The surface covered here is a mixed patch on the WGR domain-containing protein from a Poribacteria bacterium. Its middle is greasy, with L29, I31, P36, W37 and F58 exposed. Around them lie polar groups: the acids E5 and E57, the serines S39 and S59, and a helix edge carrying R88, Y91, Q92 and K93. Some of the target's backbone is also open to hydrogen bonding. A binder therefore has to cover greasy surface while giving the polar groups suitable partners.

The target chain reads: MYTYEEIEFRIPVREGFYNYRQKVSPAYLVIDIDIPWASIVVHRKPGKPDDRWYVSEFSTGGSINIPKSTSRDEAVQHAVAKIRQLGREGYQKGLL

The binder is a nanobody, a single antibody domain that makes most of its contacts through three loops, CDR1 to CDR3. Residues are numbered straight along each chain, not by an antibody scheme.

The starting binder, the first template, reads: EVQLVESGGGLVQAGGSLRLSCVASGITDPLDDVAWYRQPPGNERDWVATIVLKYPKYADSVKGRFTVSRDNAKNTLYLQMNSLEPEDTATYYCWDDKRRIWGQGTLVTVSS

Predicted structure:
Amino acid sequence: MYTYEEIEFRIPVREGFYNYRQKVSPAYLVIDIDIPWASIVVHRKPGKPDDRWYVSEFSTGGSINIPKSTSRDEAVQHAVAKIRQLGREGYQKGLL
Amino acid sequence: EVQLVESGGGLVQAGGSLRLSCVASGITDPLDDVAWYRQPPGNERDWVATIVLKYPKYADSVKGRFTVSRDNAKNTLYLQMNSLEPEDTATYYCWDDKRRIWGQGTLVTVSS
Repeated sequence: MYTYEEIEFRIPVREGFYNYRQKVSPAYLVIDIDIPWASIVVHRKPGKPDDRWYVSEFSTGGSINIPKSTSRDEAVQHAVAKIRQLGREGYQKGLL
Repeated sequence: EVQLVESGGGLVQAGGSLRLSCVASGITDPLDDVAWYRQPPGNERDWVATIVLKYPKYADSVKGRFTVSRDNAKNTLYLQMNSLEPEDTATYYCWDDKRRIWGQGTLVTVSS
């Protein structure tokens, strides 16, 4: 359904008083979402894996809150729906 | 302080070409998710083109005529505009999505 490219990707993580960026793997840039002003990455959680896919903004690593998803396509569909609900201004303001 | 400065705008006849540049200063990370927007006189700012890593995307109204590109060694985003139409008249802005900042704009006027 979607086209994916595996990339190196890091997300912001807060651990106690420390903020840093942690690599998540595998991570895929989603090439062909039909939202021209948004760019998203579907990836596993940092650290110990679970059976879920997560979606983050490419530019910031900020998480997009979606229902539990066990396939990449499902996770991306949920994220796209949420981004459409927000609209461009909401997305650019980081109201995810 | 990070700043984006557009240049290359001007007056051009319909059918002509222009190349816009957007130079980023004060950055420590690459320009990996950057875009061009434009604001026609009296109108809202509209999306034109985005480049994420090596993947460009274009608004339908500019596909085949405009090409976005990036040179990370120079921290510069480009927009090559060919076959310009009067409807392309606007102030063109670059946008850095990671840092959520706009450039100051460069005016493009396309006369018939």

In its model, the binder's D32 and D33 (CDR1) lay against the target's F58. V52, L53 and Y55 (CDR2) covered L29 and its neighbors, with Y55 also hydrogen-bonded to E5. In CDR3, D97 hydrogen-bonded to S59 and R100 formed a salt bridge with E57. Each round made one or more substitutions in the current template. The structures and the outcomes alike are computed estimates, and only experiments could confirm them.

The first round combined D32R/K57G/K98R. As for this triple substitution, the binder was predicted to end up binding far worse, so the template stayed. In the template, D32 touched the target's F58, K98 touched S59, and K57 in CDR2 sat loosely near I31, I35, P36 and A38. The variant's own pose was too uncertain to read contacts from. Glycine has no side chain to reach the target, which may have contributed, but the three changes cannot be separated.

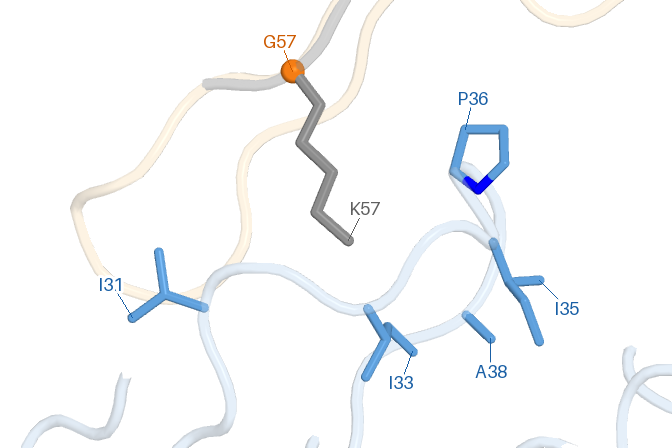
K57G, with the variant laid onto the earlier design's pose: old side chain gray, new residue orange, and target residues I31, I33, I35, P36 and A38 blue. These views use one predicted model apiece and draw its polar contacts as dashes; some don't hold up in repeat predictions, and the text doesn't count them.

The second round tested D32E alone. The D32E form was predicted to grip the target less tightly, and the template was kept. Aspartate at 32 rested against the target's F58, an aromatic ring. Glutamate keeps the negative charge and adds length, and neither offers an obvious benefit beside a greasy ring. The new pose was not reliable, so the contacts do not explain the drop.

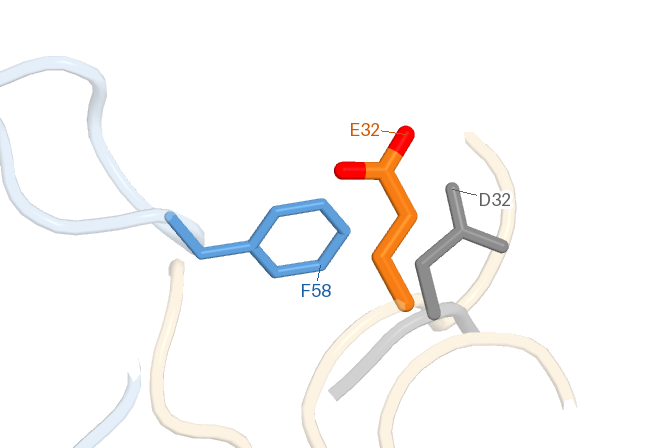
D32E in CDR1, shown beside the target's F58.

The third round made D32L/D33E/D97Q together. Tested as a set, these were predicted to come out far ahead of the template, and the triple variant became the new one. L32 still covered the target's F58, now with a greasy side chain. E33 hydrogen-bonded to S39 and S59, though its charge sat close to the target's E57. Q97 gave up D97's hydrogen bond to S59 but reached the backbone of Y91 and packed against both residues. R100 lost its salt bridge with E57. Removing negative charge at 32 and 97 plausibly suited this acidic corner, but the round does not show which substitution mattered most.

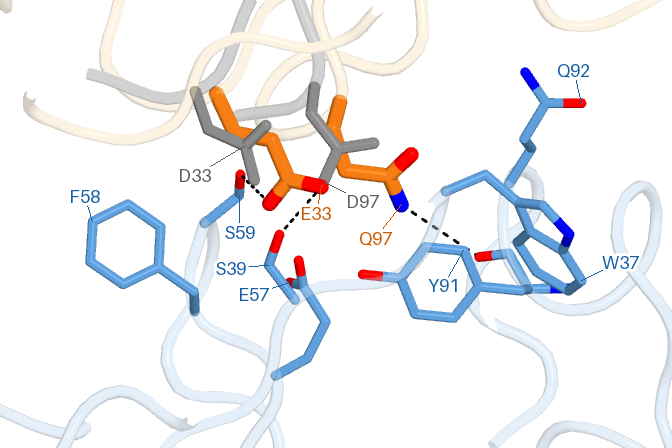
D33E and D97Q near the target's W37, S39, E57, F58, S59, Y91 and Q92.

Next came Q97L. For the binder carrying it, association with the target was predicted to be strongly disfavored relative to the template, which did not change. Q97 had packed on the target's S59 and Y91 and hydrogen-bonded to the backbone of Y91. L97 made only loose contact with W37, E57 and S59. Leucine is similar in size but cannot hydrogen-bond through its side chain, the likeliest reason for the loss.

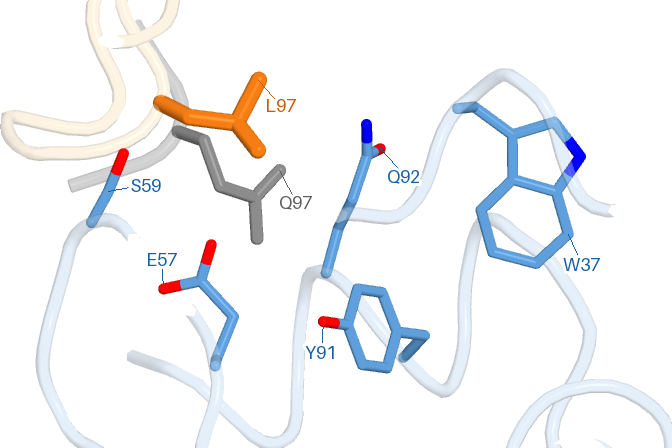
Q97L in CDR3, with the target's W37, E57, S59, Y91 and Q92.

The fifth round joined E33Y/V52I/L53M. As for this combination, the binder was predicted to end up binding far worse, and the template held. Y33 gained plenty on paper: hydrogen bonds to Y91 and to the backbone of W37, and packing on S39, F58, S59 and Y91. It gave up E33's hydrogen bonds to S39 and S59. I52 and M53 both lost their contact with the target's L29. That thinner cover over L29 may have hurt, but no single change can be blamed.

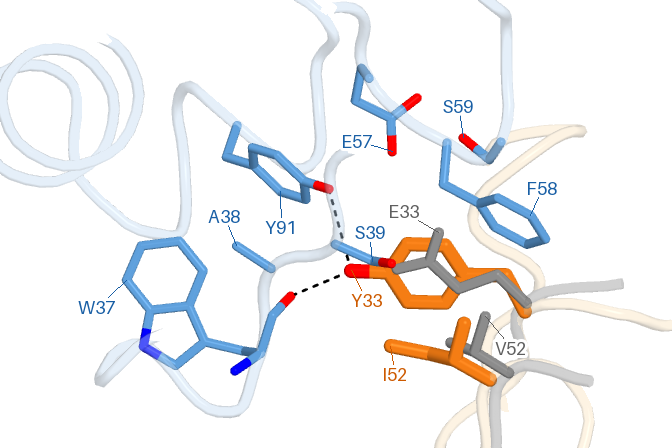
E33Y and V52I, with the target's W37, A38, S39, E57, F58, S59 and Y91.

L53Y followed by itself. The L53Y form was predicted to grip the target less tightly, so it was not carried forward. L53 had packed on the target's L29 and F58. Y53 kept L29 and added E5 and I7, and the neighboring K54 gained a salt bridge with E5, yet contact with F58 disappeared. Perhaps the bulkier, more polar ring fitted this greasy spot less well, and the extra contacts did not make up for it.

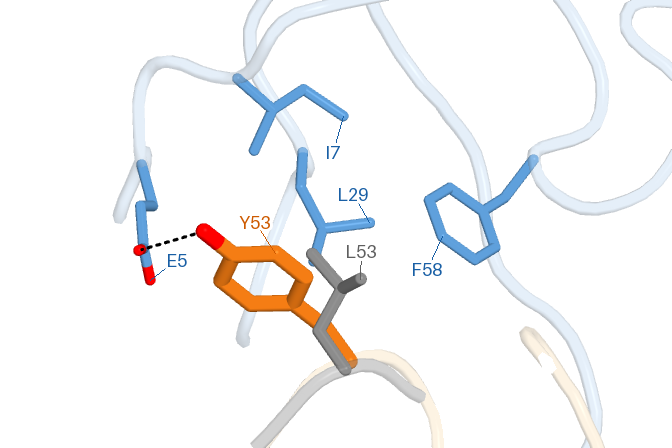
L53Y in CDR2, with the target's E5, I7, L29 and F58.

The seventh round swapped one basic residue for another, K57R. When tested, it was predicted to come out ahead of the template, and it replaced it. K57 already hydrogen-bonded to the target's S39 and to the backbone of P36 and A38, while packing on P36. R57 kept all of this and added the backbone of V30. Arginine's side chain can form more hydrogen bonds than lysine's, which probably helps where several backbone groups lie within reach.

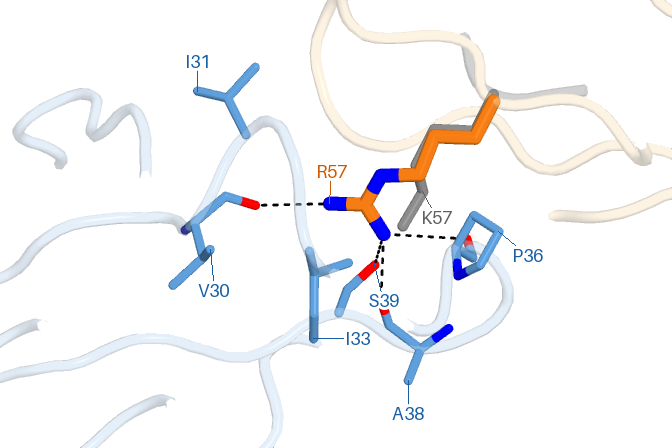
K57R in CDR2, with the target's V30, I31, I33, P36, A38 and S39.

Y55H was next. For the binder carrying it, association with the target was predicted to be on par with the template, which was retained. Y55 hydrogen-bonded to the target's E5 and packed on E5, L29 and I31. H55 kept the hydrogen bond and the contact with I31 but lost L29. Both side chains are aromatic rings with polar groups, so histidine could plausibly stand in for tyrosine here.

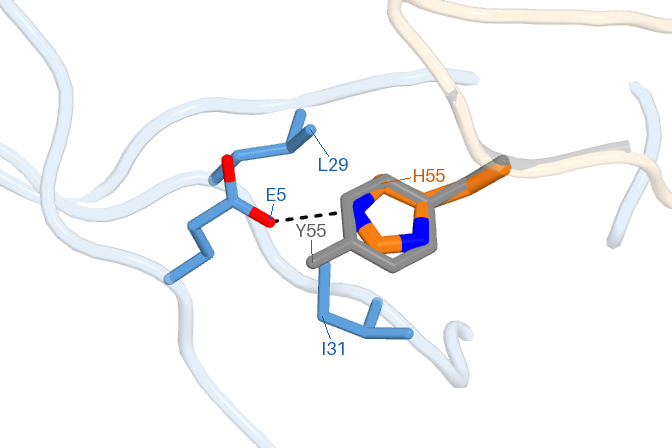
Y55H in CDR2, with the target's E5, L29 and I31.

The ninth round returned position 97 to its starting residue, Q97D. As for this reversal, the binder was predicted to end up binding far worse, and Q97 stayed. D97 regained a hydrogen bond to the target's S59, and R100 regained its salt bridge with E57. But Q97's hydrogen bond to the backbone of Y91 was gone, and a negative charge now sat close to E57. Repulsion between like charges is a reasonable explanation. The result also suggests that glutamine at 97 mattered to the third round's gain.

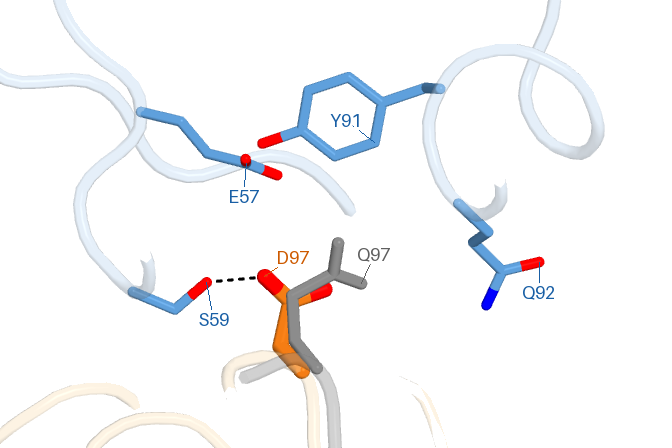
Q97D in CDR3, with the target's E57, S59, Y91 and Q92.

W95H shrank an aromatic residue in CDR3. The W95H form was predicted to grip the target less tightly, leaving the template as it was. W95 and H95 both packed on the target's Q92, so the listed contacts barely separate them. Histidine is smaller and more polar, and may simply cover less surface. Nearby, E33 exchanged a hydrogen bond to Y91 for one to S59.

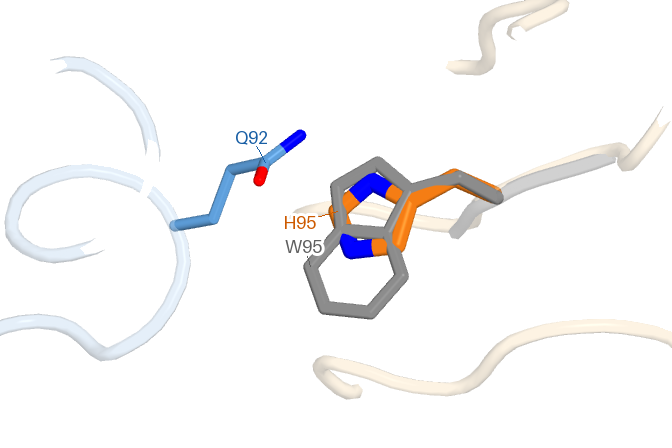
W95H in CDR3, beside the target's Q92.

E33Q removed a charge without changing the side chain's length much. When tested, it was predicted to come out level with the template, so E33 remained. E33 hydrogen-bonded to the target's S39 and Y91 with its charge close to E57. Q33 relieved that clash and packed on F58 and S59, but lost the hydrogen bond to S39, as did R57. These gains and losses may roughly have cancelled.

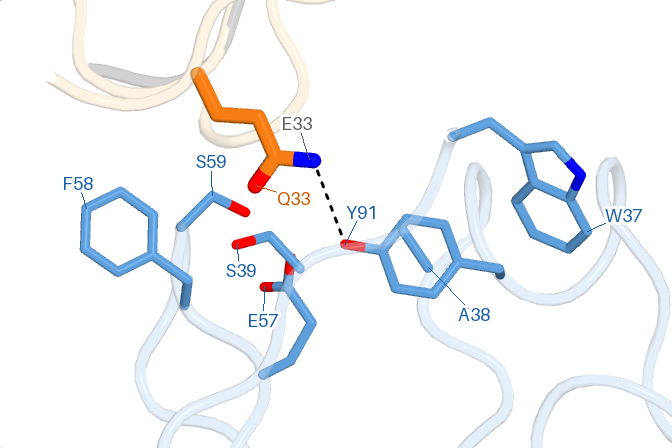
E33Q in CDR1, with the target's W37, A38, S39, E57, F58, S59 and Y91.

T50D put a charge at the edge of CDR2. For the binder carrying it, association with the target was predicted to be disfavored relative to the template, which stood. T50 only brushed the target's W37, and D50 only brushed P36. Neither offers a charged partner for aspartate, a possible reason for the loss. Elsewhere, E33 lost Y91, Y37 lost Q92 and Y55 lost L29.

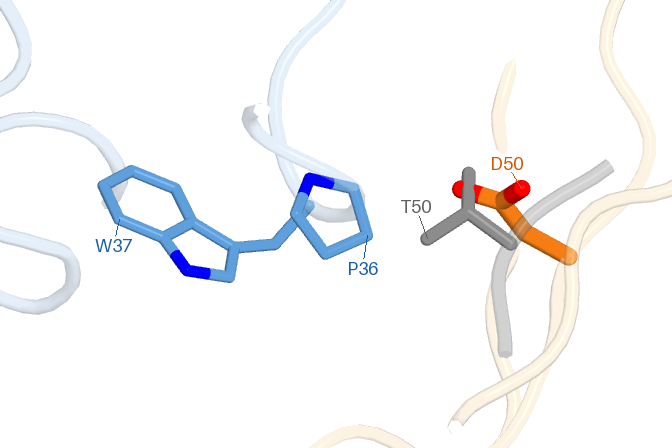
T50D in CDR2, with the target's P36 and W37.

R100N shortened a long basic side chain in CDR3. As for this substitution, the binder was predicted to end up binding far worse, and R100 was kept. R100 had hydrogen-bonded to the backbone of the target's Q92 and K93 and packed on K93. N100 only packed on L96. Asparagine is polar but much shorter, so it probably could not keep those backbone bonds.

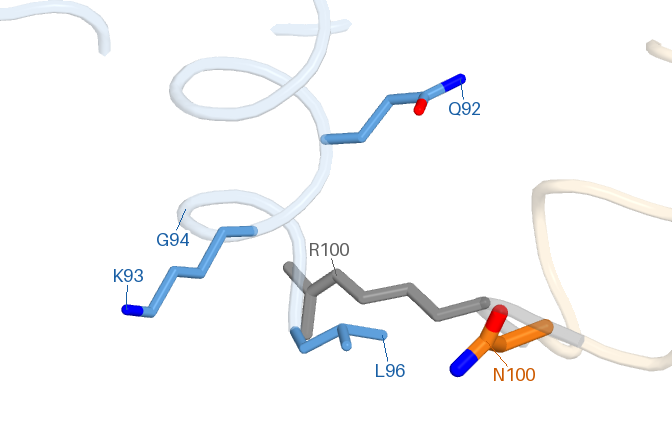
R100N in CDR3, with the target's Q92, K93, G94 and L96.

The next three rounds all changed R57, beginning with R57F. The R57F form was predicted to grip the target far less tightly, and the arginine stayed. F57 still packed on the target's P36, but every hydrogen bond from R57 was lost: those to S39 and to the backbone of V30, P36 and A38. Phenylalanine's side chain has no polar group with which to replace them.

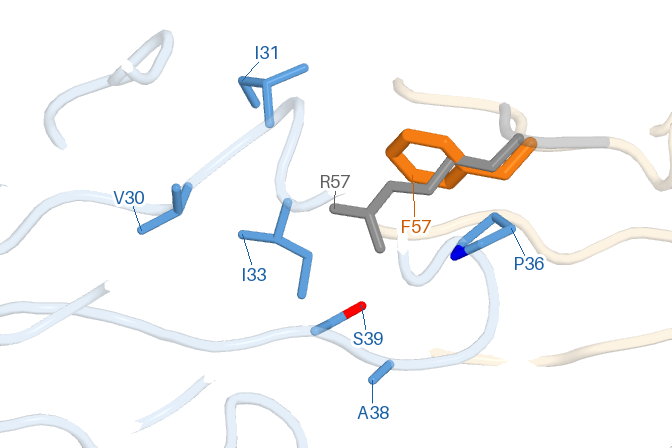
R57F in CDR2, with the target's V30, I31, I33, P36, A38 and S39.

R57E reversed the charge. When tested, it was predicted to come out far behind the template, which was unchanged. No reliable pose was available for the binder's new glutamate, so its contacts cannot be described. Swapping a positive side chain for a negative one would be expected to upset the hydrogen bonds R57 made, but that remains an inference.

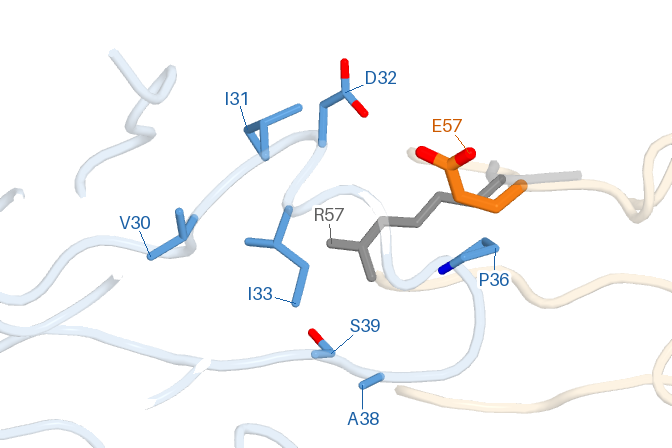
R57E in CDR2, with the target's V30, I31, D32, I33, P36, A38 and S39.

R57Y offered a ring with a hydroxyl group. For the binder carrying it, association with the target was predicted to be strongly disfavored relative to the template, so R57 remained. Y57 packed on the target's P36 and hydrogen-bonded to the backbone of I31, but this single bond replaced several. One polar group probably could not do the work of arginine's larger one.

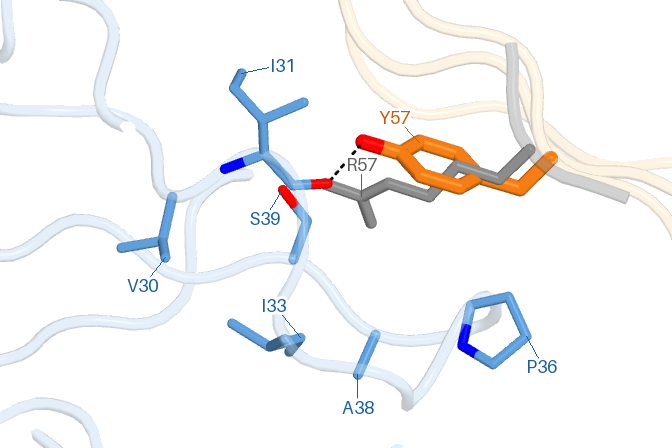
R57Y in CDR2, with the target's V30, I31, I33, P36, A38 and S39.

The seventeenth round shortened an acid in CDR1, E33D. As for this change, the binder was predicted to end up binding better, and it became the template. D33 hydrogen-bonded to the target's S39 and S59 and packed on F58, whereas E33 had paired with S39 and Y91. Its charge still lay close to E57, and Y37 lost its contact with Q92. The shorter side chain may fit better between the two serines.

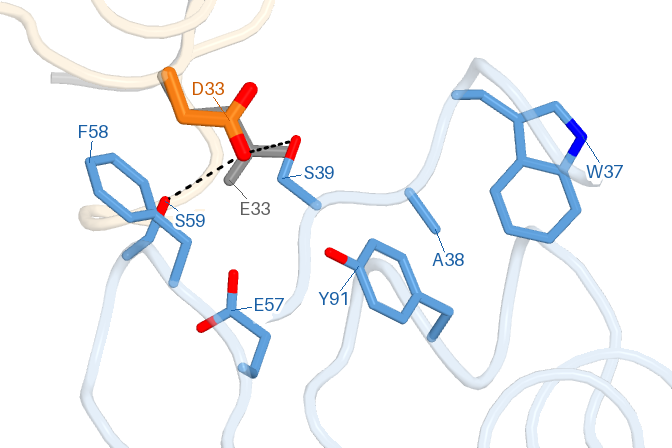
E33D in CDR1, with the target's W37, A38, S39, E57, F58, S59 and Y91.

The last round combined D33E/R57K/R100S. The triple variant was predicted to grip the target far less tightly, and the template stood. E33 kept the contacts of D33. K57 lost the backbone bonds to the target's V30 and I31 but held those to P36 and A38. S100 hardly touched Q92, where R100 had bonded to the backbone of Q92 and K93. Losing that long side chain may account for much of the drop, though the round does not isolate it.

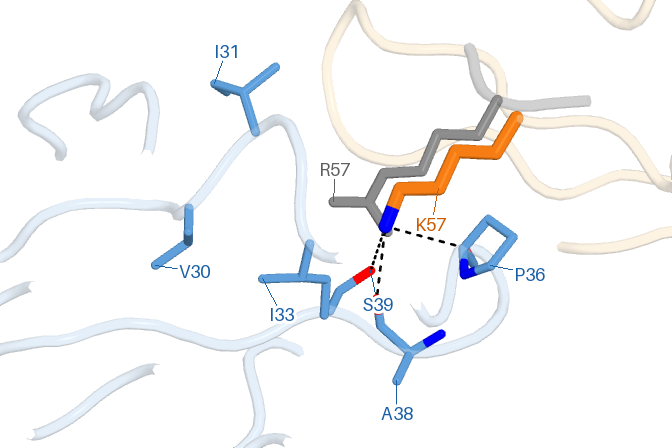
R57K in CDR2, with the target's V30, I31, I33, P36, A38 and S39.

The best design overall was therefore the template from the E33D round. It differs from the starting binder by D32L, K57R and D97Q, with position 33 back to its original aspartate, and it was predicted to bind far better than the start.

The final binder reads: EVQLVESGGGLVQAGGSLRLSCVASGITDPLLDVAWYRQPPGNERDWVATIVLKYPRYADSVKGRFTVSRDNAKNTLYLQMNSLEPEDTATYYCWDQKRRIWGQGTLVTVSS

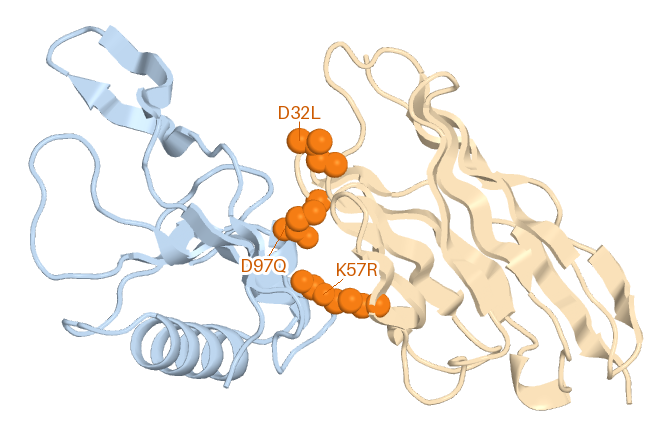
The whole final complex, with the target pale blue, the binder pale orange, and the side chains that differ from the start as orange spheres.

Taken together, the predictions favor a binder that treats this patch as greasy in the middle and rich in hydrogen-bonding groups around it. Position 57 wants arginine: lysine served less well, while phenylalanine, tyrosine and glutamate were all heavily disfavored. Position 97 wants glutamine, which is uncharged but able to hydrogen-bond to the backbone of the target's Y91; leucine lacks the polar group, and aspartate brings a charge near E57. Position 100 favors a long basic side chain that reaches the backbone of Q92 and K93.

Position 33 favors a short acid able to pair with S39 and S59, despite the nearby E57. Leucine at 32 suits the ring of F58, though it was only tested alongside other changes. Leucine at 53 and tryptophan at 95 are best kept, whereas position 55 appears to accept either tyrosine or histidine. The main things to avoid are new negative charges at 50, 57 or 97, and shortened or purely greasy side chains where the target's backbone is waiting for a hydrogen bond.